Researcher: This site is an open face of beta strands, rich in aliphatic and aromatic side chains, with charged residues at its edge. A binder has to cover that greasy surface while accommodating the charges. The target is a bacterial cupin domain-containing protein: MKKAVIFLCLLAGTLAAQEARVTPLLSKDLPDLPGKEGRMIIVNYPPGGSTAVHRHNADVFVYVMEGSVVMQVKGGKQMTLTAGQSFYEAPGDIHLVSKNASTTAPAKFVVFFVTDKGAPISTPVK

The starting design is a 66-residue minibinder: GSSGEKLFRAFLSFLKDLLKQNPDDKEPAFPVFHAVLKFYYEVQGLEISDEEIREAFEEFVKENLS

In silico complex, binder last:
Amino acid sequence: MKKAVIFLCLLAGTLAAQEARVTPLLSKDLPDLPGKEGRMIIVNYPPGGSTAVHRHNADVFVYVMEGSVVMQVKGGKQMTLTAGQSFYEAPGDIHLVSKNASTTAPAKFVVFFVTDKGAPISTPVK
Amino acid sequence: GSSGEKLFRAFLSFLKDLLKQNPDDKEPAFPVFHAVLKFYYEVQGLEISDEEIREAFEEFVKENLS
């Protein structure tokens, strides 16, 4: 093998382990809000995990169940949230930062969305 | 009434369905209830304590899961 450095870069580059694990819990129409659906998911971040910059066309409610996460919408204050704390995003907000605050411990949070029926939960921001 | 009241009522109905679907999925129910109720109070310029939120959740569960 030419390069032991290549092996170390591959180990350091296991960014696939940085990706969120998303577990859907329930998705259904909201009769009291015609044209809307509710969606609830659990997100587990591995140590150092993050989500790319994105936009929601939804009301988004976040509660941190375990660990710590850093959250920021564009134009807003960056916040570090620990277990028991919550975070809200309005429709059209750009989510600039969503990441595990720790490089050594996982984080877990629940998310509830109110979206238009059939709309994507998020769209990338260029 | 207001659009905030409709959103909160829709959320409570959604949460009833979650709790009925799988009793073992109760753990995420309080977290989401906390986030939504706190937001509902805050947009009205009102405050609610963590203890008051927990009491409201326990009453909600009692009324809907008997």

How do they meet?

Modeller: All the structures and binding effects here are computed predictions, not laboratory measurements. The binder's first helix lies against the target's Leu26, Met40 and Phe112 and the loop carrying Leu30, Asp32 and Leu33. Its second helix covers the target's Phe61, Tyr63, Tyr88 and Val110.

Researcher: Is a candidate combining K6R, F11V and F30Y deleterious to binding?

Modeller: No, it is predicted to be advantageous, and becomes the running best. In the first helix, Arg6 settles against the target's Leu33, which lysine only grazed, and the smaller Val11 still reaches the target's Phe112. In the second, Tyr30 makes fuller contact with the target's Tyr63. Other contacts come and go, and no single edit can take the credit.

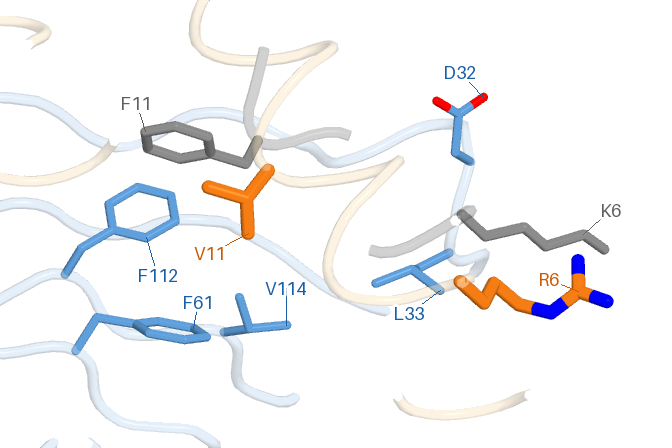
F11V and K6R near the target's Leu33, Phe61 and Phe112, with old side chains gray, new ones orange and target residues blue. Only one of the repeated predictions is pictured each time, with dashes for its possible hydrogen bonds; the text follows the consensus of the predictions, so the two can differ.

Researcher: Does adding P28A weaken the interaction?

Modeller: No, the modelled interaction tightens, so Ala28 joins the running best. Proline and alanine alike only brush the target's Met40, though the binder's Leu18 regains contact with that methionine. Alanine may let the second helix settle more comfortably, but its own contacts don't explain the gain.

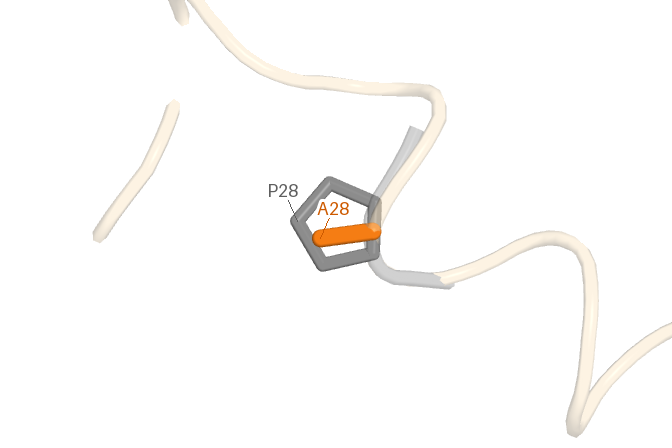
P28A, with no target residue close enough to be drawn.

Researcher: Is the candidate with P31E, V36E and F39H predicted to be the better binder?

Modeller: No, it is predicted far worse, with no reliable placement on the target. The binder's Pro31 lay against the target's Tyr63 and Val110, while Val36 and Phe39 covered the target's Phe61. Putting charged or polar groups across that hydrophobic patch probably costs too much lost hydration.

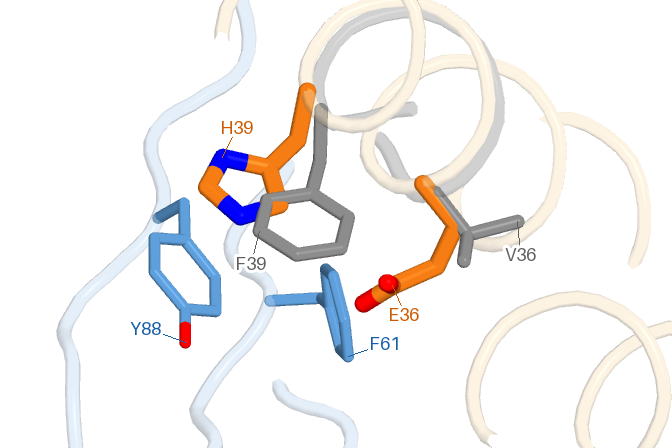
F39H and V36E laid onto the earlier design's pose, beside the target's Phe61 and Tyr88.

Researcher: Would S13R be a step backward?

Modeller: Yes, predicted binding worsens. The binder's Ser13 hardly reaches the target's Asp32, whereas arginine forms a salt bridge with it and leans on the target's Pro31. The added contacts don't explain the loss, although an exposed ion pair often gains little over leaving both charges in water.

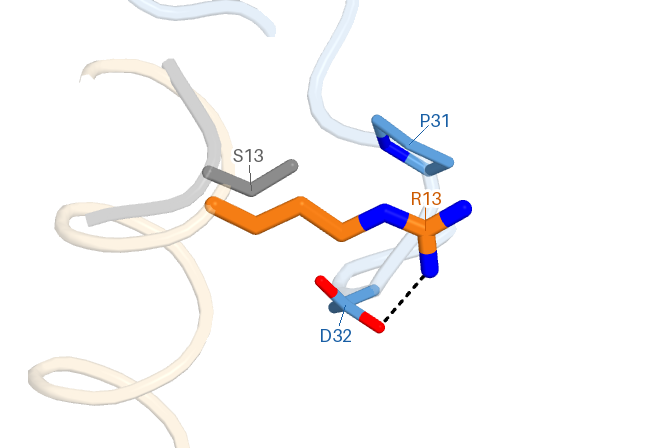
S13R beside the target's Pro31 and Asp32.

Researcher: What is the expected affinity change for L7Q, R9A and V32L together?

Modeller: A large predicted decrease. The binder's Leu7 rested on the target's Asp59, Phe61 and Val114; glutamine trades that for a hydrogen bond to Asp59. Leu32 keeps the target's Phe112 but loses Met40, and position 9 stays marginal. Lost hydrophobic packing is a plausible cause, at either 7 or 32.

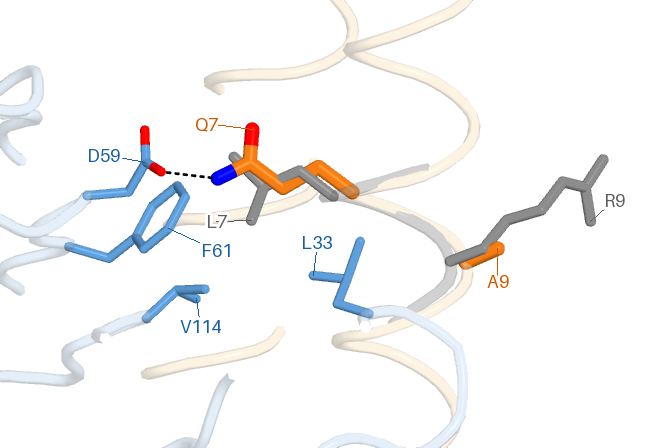
L7Q and R9A near the target's Leu33, Asp59, Phe61 and Val114.

Researcher: Does A10M reduce the binder's affinity?

Modeller: Yes, the prediction falls sharply, and the complex has no dependable arrangement. The binder's Ala10 sits against the target's Leu33. Methionine is also hydrophobic, so the likely trouble is room: a methyl group fits beside this loop where a long side chain may not.

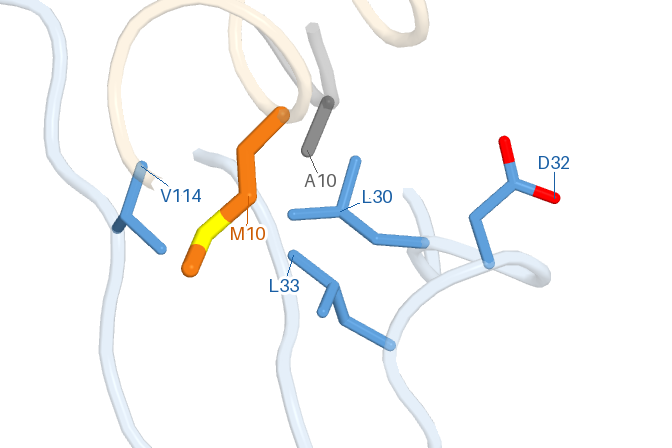
A10M among the target's Leu30, Asp32, Leu33 and Val114.

Researcher: Is F39V deleterious to binding?

Modeller: Yes, it is predicted to be. Like the phenylalanine, the binder's Val39 touches the target's Phe61 and Tyr88, but a short, branched side chain presumably covers less of those rings.

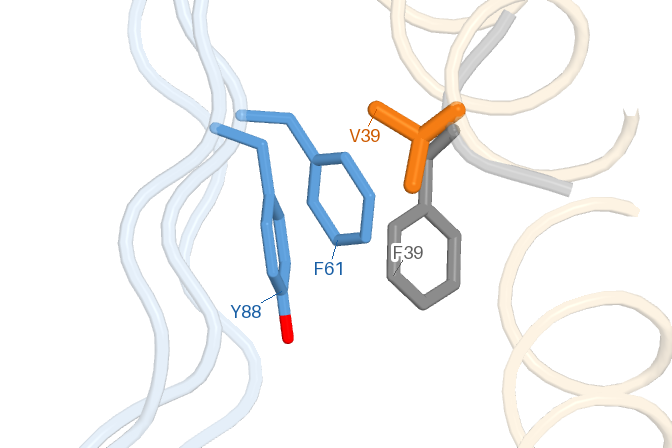
F39V beside the target's Phe61 and Tyr88.

Researcher: Does A35F weaken the interaction?

Modeller: Yes, the modelled interaction weakens greatly, and no convincing bound structure emerges. The binder's Ala35 lies directly against the target's Phe61. A phenyl ring there probably props the second helix away from the strands.

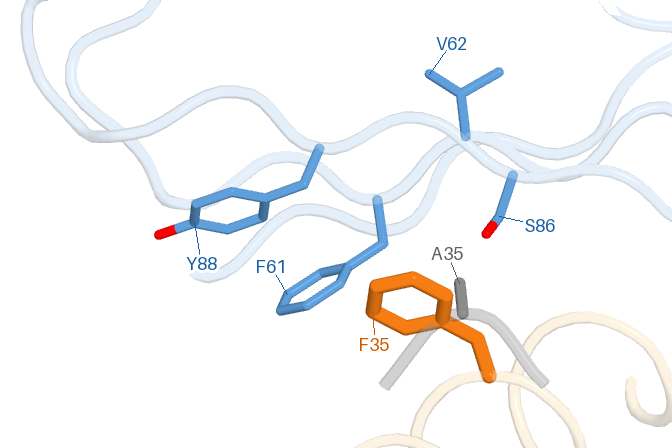
A35F near the target's Phe61, Val62, Ser86 and Tyr88.

Researcher: Is the H34I candidate predicted to be the better binder?

Modeller: No, it is predicted far worse. The binder's His34 both rests on the target's Tyr63 and hydrogen-bonds to its Ser86. Isoleucine keeps the tyrosine contact but cannot make the bond, and the binder's Arg6 and Leu7 lose contacts too. That polar link may help hold the binder in register.

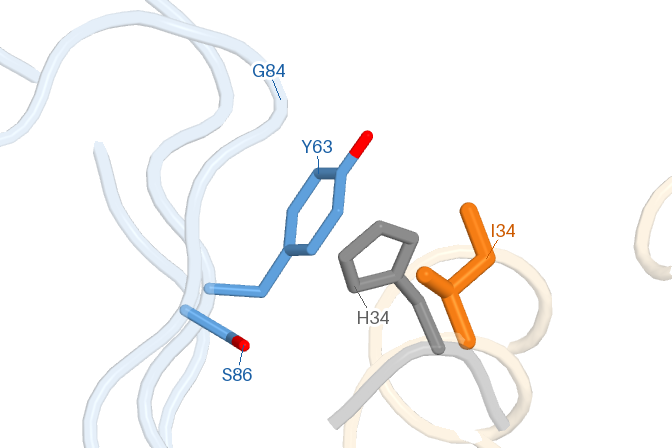
H34I beside the target's Tyr63, Gly84 and Ser86.

Researcher: Would Y30F, V36I and F39K together be a step backward?

Modeller: Yes, predicted binding worsens considerably. The binder's Phe30 still meets the target's Tyr63, Ile36 its Phe61, and Lys39 its Phe61 and Tyr88. However, the binder's Arg6 leaves the target's Leu33, and Leu7 leaves Phe61. A charge on the aromatic patch is a reasonable suspect, but this candidate doesn't isolate it.

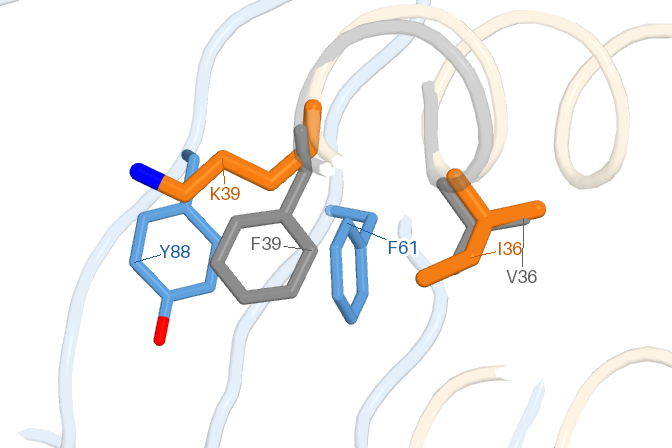
F39K and V36I beside the target's Phe61 and Tyr88.

Researcher: What is the expected affinity change for L7Y, R9Q and F14R?

Modeller: A steep computed decrease, with no trustworthy binding position. The binder's Phe14 nestled among the target's Leu26, Lys28, Leu30, Met40 and Phe112. Arginine would bring a positive charge into mostly hydrophobic surroundings, next to a lysine. Tyr7 might also crowd the target's Phe61, so the cause remains uncertain.

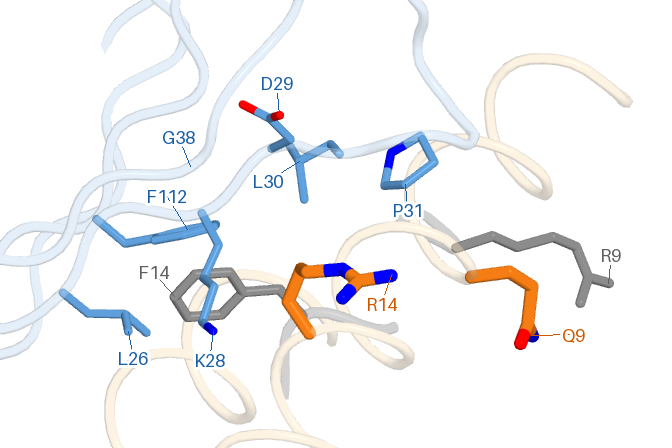
F14R and R9Q near the target's Leu26, Lys28, Leu30, Pro31 and Phe112.

Researcher: Does A10D reduce the binder's affinity?

Modeller: Yes, predicted affinity drops a long way. The binder's Asp10 hydrogen-bonds to the backbone of the target's Asp32 and Leu33, but comes close to Asp32's own negative charge. The binder shifts, and its Phe14 loses the target's Leu30. Taken with methionine, this suggests the position needs to stay small, with repulsion an extra penalty here.

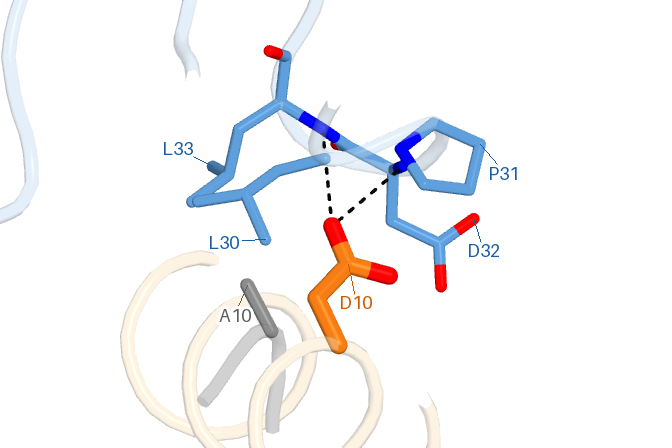
A10D beside the target's Leu30, Pro31, Asp32 and Leu33.

Researcher: Is F39W deleterious to binding?

Modeller: No, it is predicted to be neutral, and the running best keeps Phe39. Tryptophan meets the same target residues, Phe61 and Tyr88. There appears to be room for a larger ring, but no reward for it.

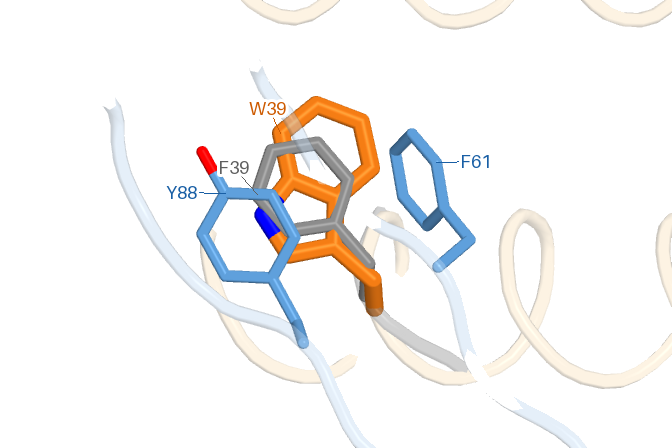
F39W beside the target's Phe61 and Tyr88.

Researcher: Does F39N weaken the interaction?

Modeller: Yes, the modelled interaction weakens. Asparagine still reaches the target's Phe61 and Tyr88, but a small polar amide is probably poor cover for them. Elsewhere the binder's Leu18 loses the target's Met40, while its Ser13 gains a hydrogen bond to the target's Asp32.

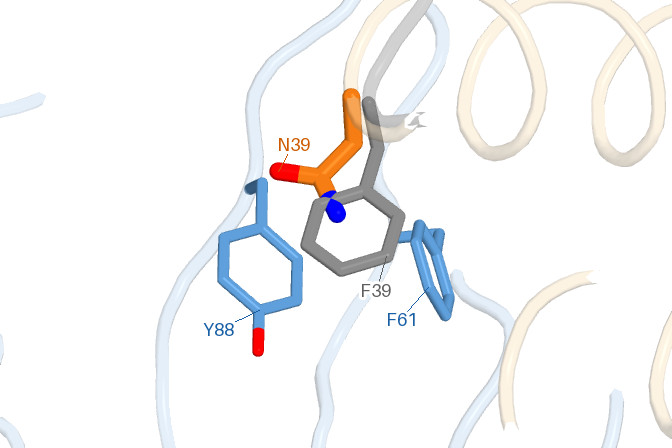
F39N beside the target's Phe61 and Tyr88.

Researcher: Is the candidate with V11L, S13R and V32A predicted to be the better binder?

Modeller: No, it is predicted far worse. The binder's Leu11 adds contact with the target's Phe61, but Leu7 loses it, and Ala32 no longer reaches the target's Phe112. The binder's Arg9 and Arg13 both form salt bridges with the target's Asp32. S13R is unfavorable alone, and disturbed central packing may add to the loss.

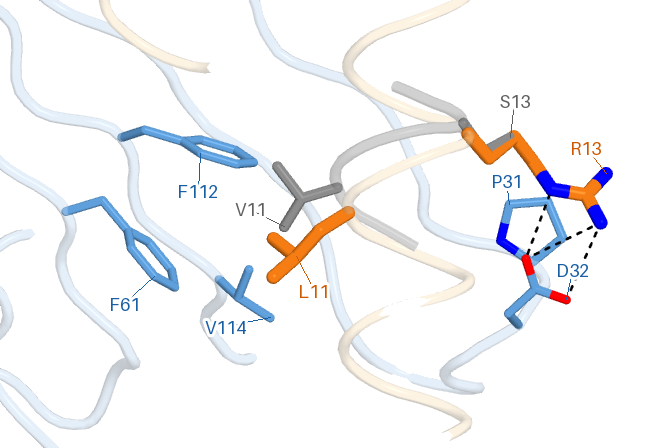
V11L and S13R near the target's Pro31, Asp32, Phe61 and Phe112.

Researcher: Would F39M be a step backward?

Modeller: No, the prediction is more like standing still, and Phe39 stays. Methionine also lies across the target's Phe61 and Tyr88. Since it and tryptophan hold up while valine and asparagine fall short, a sizeable nonpolar surface seems to matter more than aromaticity.

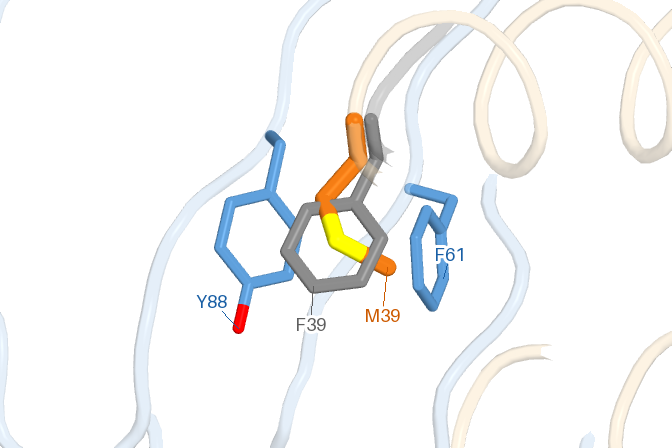
F39M beside the target's Phe61 and Tyr88.

Researcher: What is the expected affinity change for P31G?

Modeller: A predicted increase, and Gly31 enters the running best. The binder's Pro31 pressed on the target's Tyr63 and Val110, which glycine only skims. In the first helix, Arg9, Ala10 and Leu15 gain contact with the target's Asp32, Leu30 and Met40 respectively, while Leu7 loses some contacts. Removing the rigid ring may let the whole binder seat better.

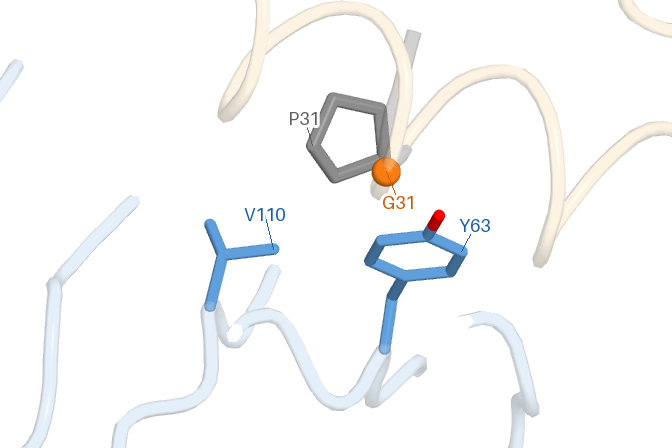
P31G beside the target's Tyr63 and Val110.

Researcher: Do D25L, V36A and V43A together reduce the binder's affinity?

Modeller: No, predicted affinity stays about as it is, and they aren't carried forward. Leucine at the binder's loop position 25 touches the target's Leu25, as aspartate did. Ala36 still meets the target's Phe61, and position 43 has no lasting target contact either way. These positions may be tolerant, or the effects may cancel.

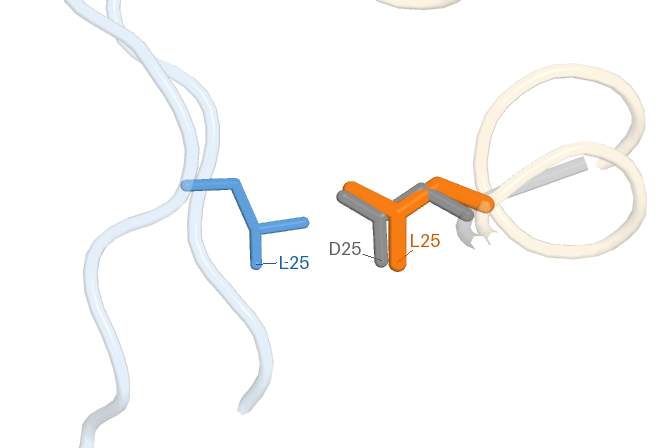
D25L beside the target's Leu25.

Researcher: Which design comes out best overall?

Modeller: The one carrying K6R, F11V, P28A, F30Y and P31G. It is predicted to bind far better than the start, with a confidently modelled interface. Its sequence is: GSSGERLFRAVLSFLKDLLKQNPDDKEAAYGVFHAVLKFYYEVQGLEISDEEIREAFEEFVKENLS

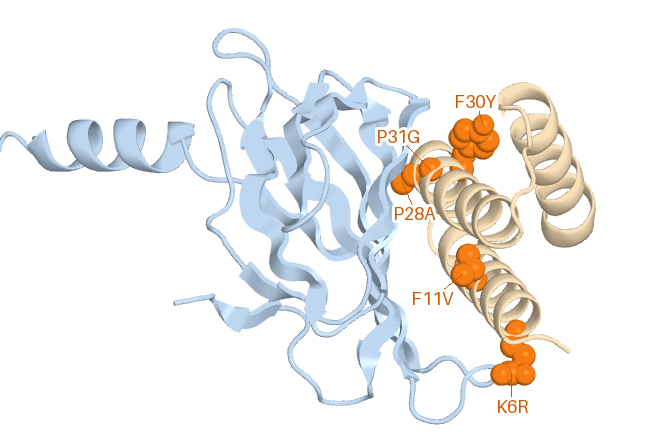
The whole final complex, with the target pale blue, the binder pale orange and side chains that differ from the start as orange spheres.

Researcher: So what does this target want from a binder?

Modeller: The predictions favor hydrophobic coverage with closely matched side-chain sizes. On the binder's first helix, Phe14 spans the target's Leu26, Leu30, Met40 and Phe112, supported by nonpolar Leu7, Val11, Leu15 and Leu18. On the second, Val32 covers the target's Met40, Val110 and Phe112. Position 39 needs a large nonpolar side chain, such as phenylalanine, tryptophan or methionine, over the target's Phe61 and Tyr88.

They also favor small residues where the helices approach closely: alanine at binder positions 10 and 35, with alanine at 28 and glycine at 31 preferred to proline. The binder's Tyr30 and His34 meet the target's Tyr63, and His34's hydrogen bond to the target's Ser86 looks worth keeping. At the edge, the binder's Arg9 and Asp17 pair with the target's Asp32 and Lys28, though neither pair's value is isolated.

The predictions argue against bulk at 10 or 35, an acid at 10, arginine at 13, isoleucine at 34 and short side chains at 39. Less certainly, since those edits come in groups, they disfavor charges on the hydrophobic face. An extra salt bridge or hydrogen bond seems worthwhile only if the surrounding fit survives.